The target is a DUF5082 domain-containing protein from Bacillus, possibly just one domain of it. The binding site is a long, mostly helical surface that mixes hydrophobic and charged side chains and takes in part of a loop. The binder is a 79-residue minibinder that lays two helices along it.

Target sequence: MIGSILGETLALDIMKVDLSMKKEFLAELKACRAELKADKTEFSDSKKMITEPELTSHTWQGSLAESFERIRKNMKASFHDIEGKQISDVLEKIDERIKALNGEIHSLGQEIRSLERKIEREKKEARNKE

Starting binder sequence: DRRDRDRDDRDRDDRDRRDRKKLERLMKPTERLLKIVEVLLKRFVEMGDDDVVKILNFFIKFLIALLAFVKFLLKGFDR

Here is the predicted structure of the unmutated complex.
């Protein structure tokens, strides 16, 4: 009886730690989602400063201009891919994970409450046998 | 004639100053985004989501290259 209560109390503590870790992860994902949404707009606005090189027409000559234009071409292609597809794909995956975490937190919370009630019944039975 | 050259030099210096400030303003948002993507990468690696991990690794490589490129351009204004 008492050894069974101790084993169940240890399992309960492990479940509570797991619940706390899942809640921290959920909060972190929500914060990252908010920041990424804000940065998506600012990232799109910044594209012009890199892909439209007004910056170099009279400051850059020769091999520097050639290196600049090659790098700019590669950056423009990368900006296009990121802006048009990849940020939205990451946001969608974050939303899927947030939904899954909310379900996991709910289920684990129910399991914790169920085990707490079981332990209380067993403690009451142990006291009554005294 | 010297007055005309001085006006042209002044106009170029003002344009370079504006362009330098535009590039400098990119640094902080890019560094911040890199940190966010690194946090996400760690978590999606732990979850084993290989598709998201590939996307985030591409973001990191791009953001590192962008920072290096901006720093390269800023050195050009120092010459």

Every structure and binding effect described here is predicted by computation, not measured. All mutations are in the binder. Each mutant is made from the reference, the best design so far, and compared with it. The starting binder is the first reference.

What does R43M, in the binder's first helix, do?

Result: Computed binding is about unchanged, and the reference stays. Arg43 lies against target Phe25 and forms a salt bridge with target Glu28. Methionine touches both and adds target Leu29 but cannot pair charges, while binder Val39 slips off Glu28. The extra hydrophobic contact may roughly repay the lost bridge.

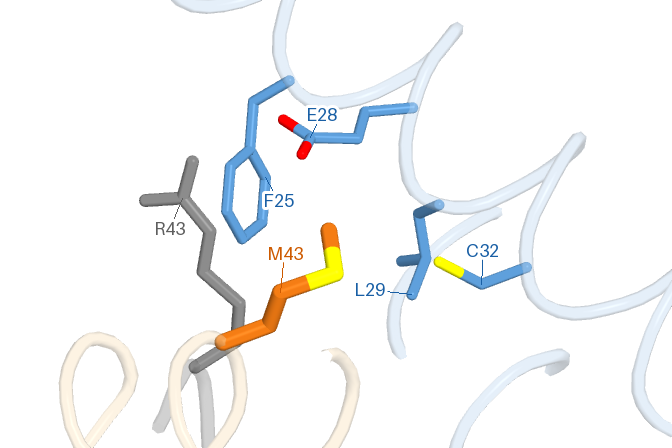
R43M beside target Phe25, Glu28, Leu29 and Cys32, with the old side chain gray, the new one orange and target residues blue. These views use one predicted model apiece and draw its polar contacts as dashes; only those that persist from model to model count as bonds in the text.

How do R12H, I55L and L63V fare together?

Result: The mutant is a poorer predicted binder and is dropped. In the reference, Arg12 rests on target His58, second-helix Ile55 meets target Gln86 and Val90, and Leu63 grazes target Phe43. The mutant cannot be placed reliably on the target, so its contacts are unknown and no single mutation can be blamed.

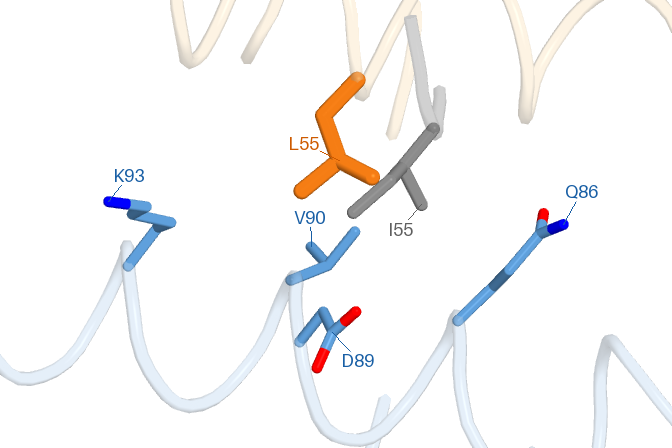
I55L with target Gln86, Asp89, Val90 and Lys93.

What follows from F58I in the second helix?

Result: Computed binding goes down, so Phe58 remains. Its ring lies on target Ile82 and Gln86, whereas the isoleucine mutant has no dependable bound structure. A side chain branched close to the backbone may fit badly here, even though it is hydrophobic.

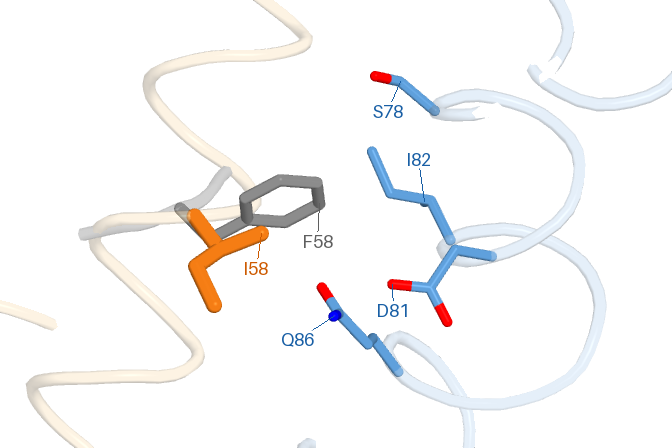
F58I laid onto the reference pose, near target Ser78, Asp81, Ile82 and Gln86.

What is the effect of pairing D19F with F62V?

Result: The predicted effect is neutral, and neither is kept. In the first helix, Asp19 only brushes target Glu54 and Leu55, while phenylalanine settles on target Met49 and Leu55. In the second, valine retains Phe62's contacts with target Ser78, Phe79 and Ile82 but loses Phe43 and Met75. A gain at one position may mask a loss at the other.

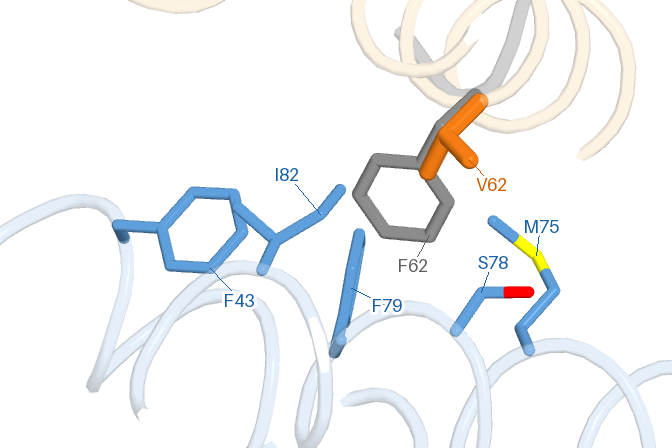
F62V among target Phe43, Met75, Ser78, Phe79 and Ile82.

How does the first helix respond to L40E?

Result: The mutant is inferior by the score and is discarded. Leu40 sits against target Cys32 and Ile94, and with glutamate the model finds no trustworthy arrangement. Burying a charge between these nonpolar side chains would probably cost water contacts that nothing replaces.

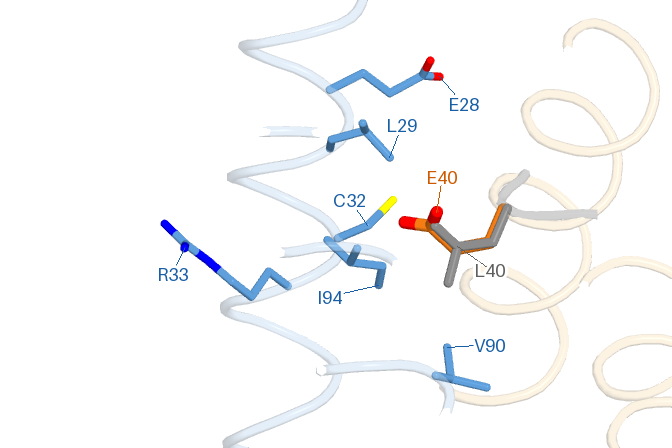
L40E laid onto the reference pose, near target Leu29, Cys32, Val90 and Ile94.

What happens with R12Q, L23K and F44Y, all in the first helix?

Result: Computed binding goes down, and the reference stands. Originally Arg12 touches target His58, Leu23 skims target Ile50, and Phe44 rests on target Lys93 and Ile94. A new charge or hydroxyl near those isoleucines could be unwelcome, but the mutant's placement is uncertain and the three effects cannot be separated.

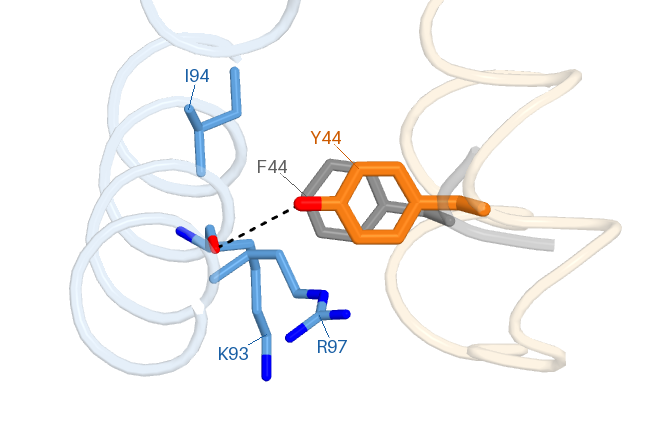
F44Y with target Lys93, Ile94 and Arg97.

What comes of combining R15Q, I36L and R43M in the same helix?

Result: This is a better predicted binder and becomes the reference. Position 15 makes no lasting target contact before or after. Leucine at 36 keeps isoleucine's contacts with target Cys32 and Glu35 and also reaches the target's own Leu36, while Met43 again swaps the salt bridge for target Leu29. Since R43M alone is neutral, leucine's fuller fit is a plausible cause, though it is not tested separately.

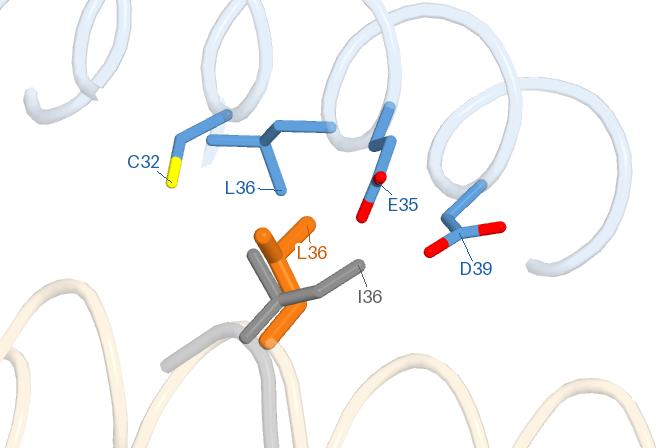
I36L facing target Cys32, Glu35, Leu36 and Asp39.

Does L66I, in the second helix, make a difference?

Result: The predicted effect is negative, so Leu66 stays. Leucine touches target Ile50, Met75 and Phe79. Isoleucine keeps Ile50 and finds target Phe43, but lets go of the other two. The side chains are the same size, which suggests that the position of the branch matters in this hydrophobic patch.

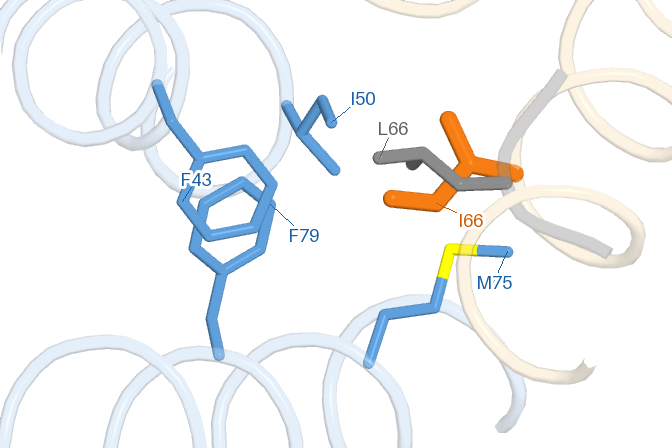
L66I among target Phe43, Ile50, Met75 and Phe79.

How does a mutant with R12K and V70I compare?

Result: It is level with the reference by the score and is not adopted. Lys12 keeps the charge and the contact with target His58, adding target Thr56. In the second helix, Ile70 rests on target Ile50, which valine hardly reaches. These added contacts bring no evident predicted benefit.

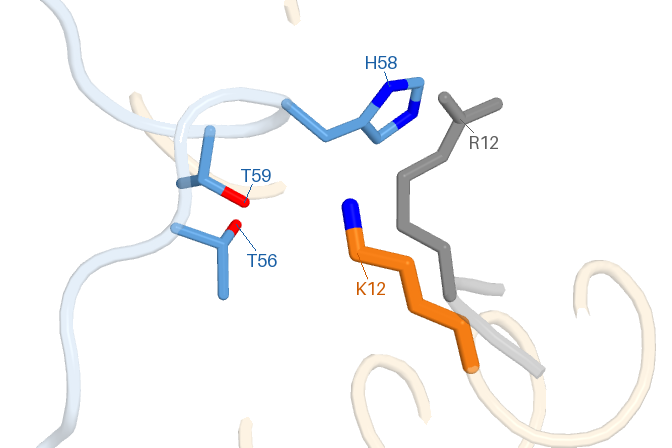
R12K beside target Thr56, His58 and Thr59.

What do L33I, I55E and F77Q do together?

Result: Computed binding goes down sharply, and all three are dropped. In the reference, Leu33 meets target Asp39 and Phe43, Ile55 meets target Gln86 and Val90, and Phe77 meets target Leu55. No reliable complex emerges for the mutant. Making two hydrophobic contacts polar while reshaping a third may be too disruptive, but each mutation's share is unknown.

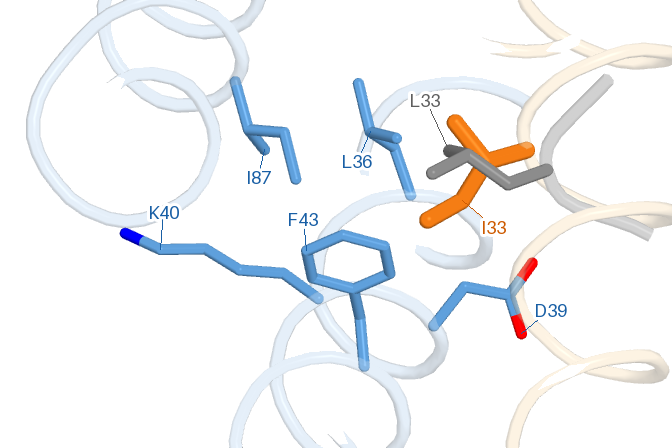
L33I with target Leu36, Asp39, Phe43 and Ile87.

What about V39K in the first helix?

Result: Computed binding goes up, and Lys39 enters the reference. Valine scarcely reaches target Glu28 and Cys32. Lysine lies along both and forms a salt bridge with Glu28, which has lacked its binder partner since R43M. Binder Phe44 also gains target Arg97. Lysine's length and positive charge both appear to suit this spot.

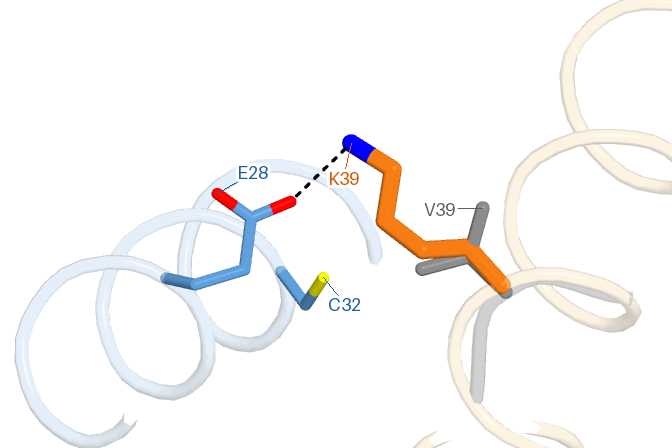
V39K next to target Glu28 and Cys32.

How do P29I and L73A perform as a pair?

Result: The mutant is superior by the score, and both are carried forward. Pro29 touches target Glu42, and isoleucine adds target Phe43. Replacing proline also restores a backbone hydrogen-bond donor, which may steady the first helix. In the second helix, Ala73 still contacts target Trp60 and Phe68 despite its smaller size, and binder Phe77 gains target Thr59. Either mutation could contribute.

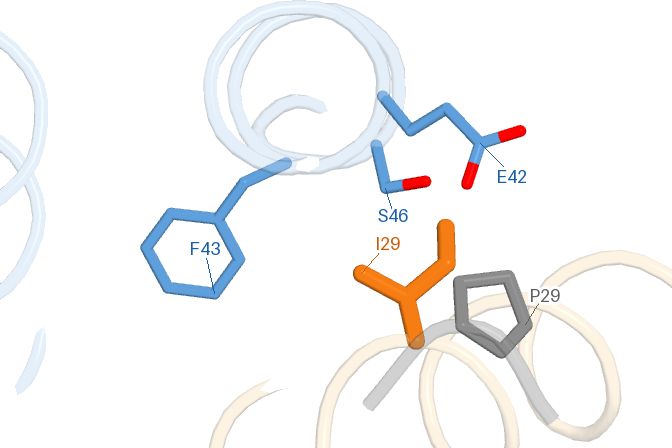
P29I near target Glu42, Phe43 and Ser46.

What does F77L do near the binder's C-terminus?

Result: Computed binding holds about steady, and Phe77 is retained. Its ring touches target Leu55 and Thr59, while leucine keeps only Thr59. Elsewhere, binder Phe62 gains target Phe43 and binder Phe44 loses target Arg97. A smaller hydrophobic residue seems adequate at this end.

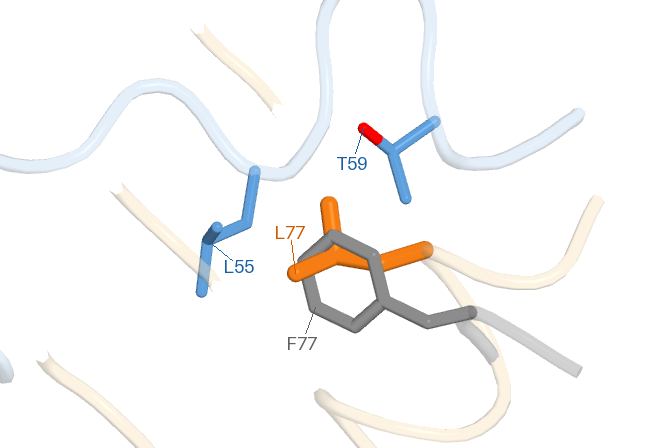
F77L beside target Leu55 and Thr59.

What is the consequence of F58Y?

Result: The predicted effect is negligible, leaving the reference in place. Tyrosine preserves the ring's contacts with target Ile82 and Gln86 and adds a hydrogen bond to target Asp81, while binder Ala73 loses target Trp60. A hydrogen bond that competes with water may be worth little.

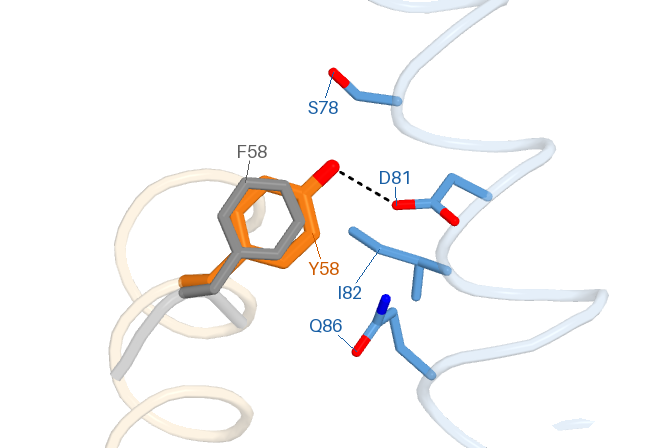
F58Y with target Ser78, Asp81, Ile82 and Gln86.

How does F59M, one position along, turn out?

Result: It gives a better predicted binder, which takes over as the reference. Phe59 contacts target Ile82 and Ile87, whereas methionine contacts Ile82 and Gln86. Binder Leu26 gains target Met49, and binder Leu33 loses target Asp39. These exchanges do not clearly explain the gain, though a flexible side chain may let the helices seat more comfortably.

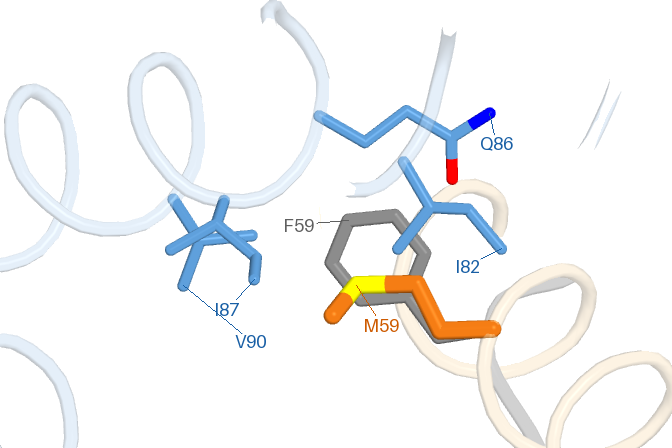
F59M among target Ile82, Gln86, Ile87 and Val90.

What happens with G76M, late in the second helix?

Result: Computed binding hardly moves, so glycine stays. Gly76 makes only glancing contact with target Thr59 and Trp60, while methionine reaches target Trp60 and Leu64. Binder Asp49 gains a salt bridge with target Arg97, but binder Leu26 loses target Met49. Filling this space is not enough by itself.

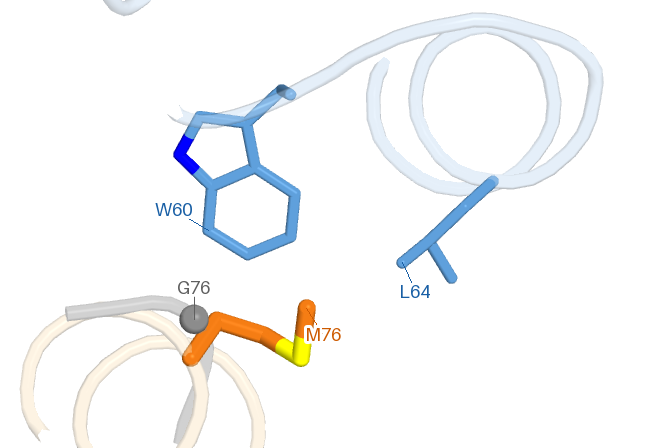
G76M beside target Trp60 and Leu64.

And if the mutation is F58N?

Result: The mutant roughly ties by the score and is set aside. In the current reference Phe58 only grazes target Gln86, and asparagine does the same. The ring now seems dispensable. The earlier drop with isoleucine may therefore reflect its branched shape or the different design it was tested in.

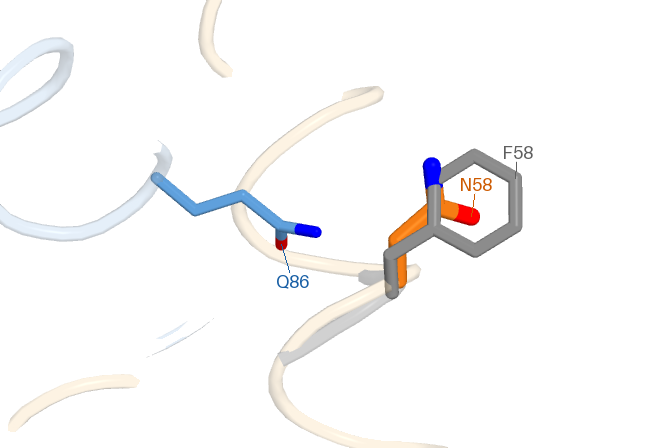
F58N near target Gln86.

What results from M59A together with F62V?

Result: The predicted effect is negative, and the reference is unchanged. Alanine gives up Met59's contact with target Ile82 and only brushes target Gln86. Val62 keeps target Ser78 and Ile82 but loses Met75 and Phe79. Shrinking two neighbors on the same helical face probably leaves this patch underfilled, although neither mutation is tested alone.

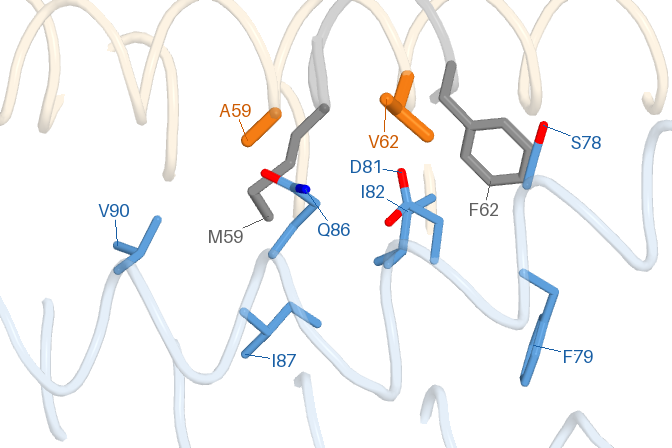
F62V and M59A with target Ser78, Phe79, Ile82, Gln86 and Ile87.

How do R25T, F69D and G76M act in combination?

Result: Computed binding goes up, and the mutant becomes the reference. Arg25 skims target Ser46, whereas threonine rests on target Met49. Asp69 keeps target Ile71 and Met75 but gives up the ring's contacts with Ile50, Phe68 and Arg72. The binder shifts, and Met76 now spreads over target Trp60, Leu64, Ser67 and Phe68, while binder Asp19 hydrogen-bonds to the backbone of target Glu54. As G76M alone is neutral, the gain may come from this repositioning, perhaps allowed by removing the bulky Phe69.

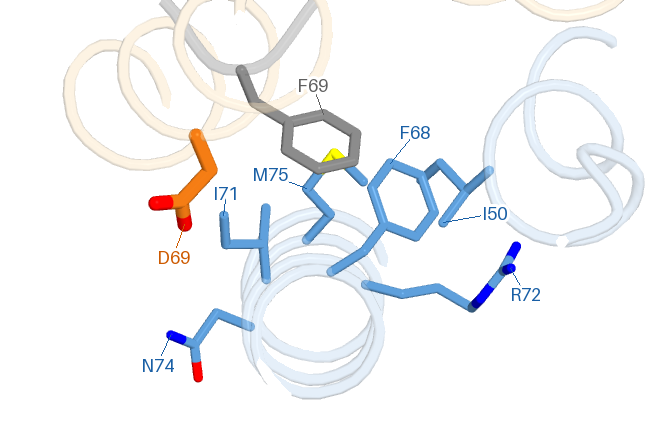
F69D near target Ile50, Phe68, Ile71, Arg72 and Met75.

That mutant is the best design overall, a far better predicted binder than the start, with a confidently modelled interface. It carries R15Q, R25T, P29I, I36L, V39K, R43M, F59M, F69D, L73A and G76M.

Final binder sequence: DRRDRDRDDRDRDDQDRRDRKKLETLMKITERLLKLVEKLLKMFVEMGDDDVVKILNFMIKFLIALLADVKFALKMFDR

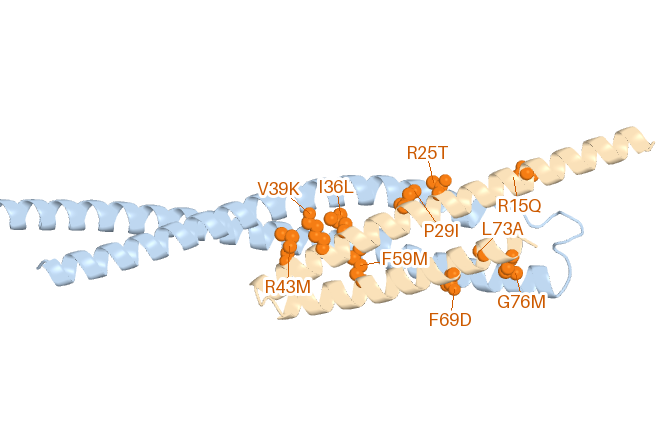
The final complex, with the target pale blue, the binder pale orange and side chains that differ from the start as orange spheres.

For this target, the predictions favor a long hydrophobic face with matching charges alongside. On the first helix, binder Leu36, Leu40, Met43 and Phe44 cover the patch around target Leu29, Cys32 and Ile94, while Ile29 and Leu33 meet target Phe43. Binder Lys39 supplies a long, positive partner for target Glu28.

On the second helix, they favor flexible methionine at 59, near target Gln86 and Ile87, and leucine at 66, against target Met75 and Phe79. Small Ala73 and long Met76 suit the region of target Trp60 and Phe68, though support for them, as for Thr25 and Asp69, comes only from combined mutations. Position 58 accepts tyrosine or asparagine without predicted gain.

The predictions argue against a negative charge at 40, isoleucine at 58 or 66, shrinking 59 and 62 together, and making several hydrophobic contacts polar at once. Extra contacts alone often leave computed binding unchanged, so each side chain's shape and charge need to match the surface it meets.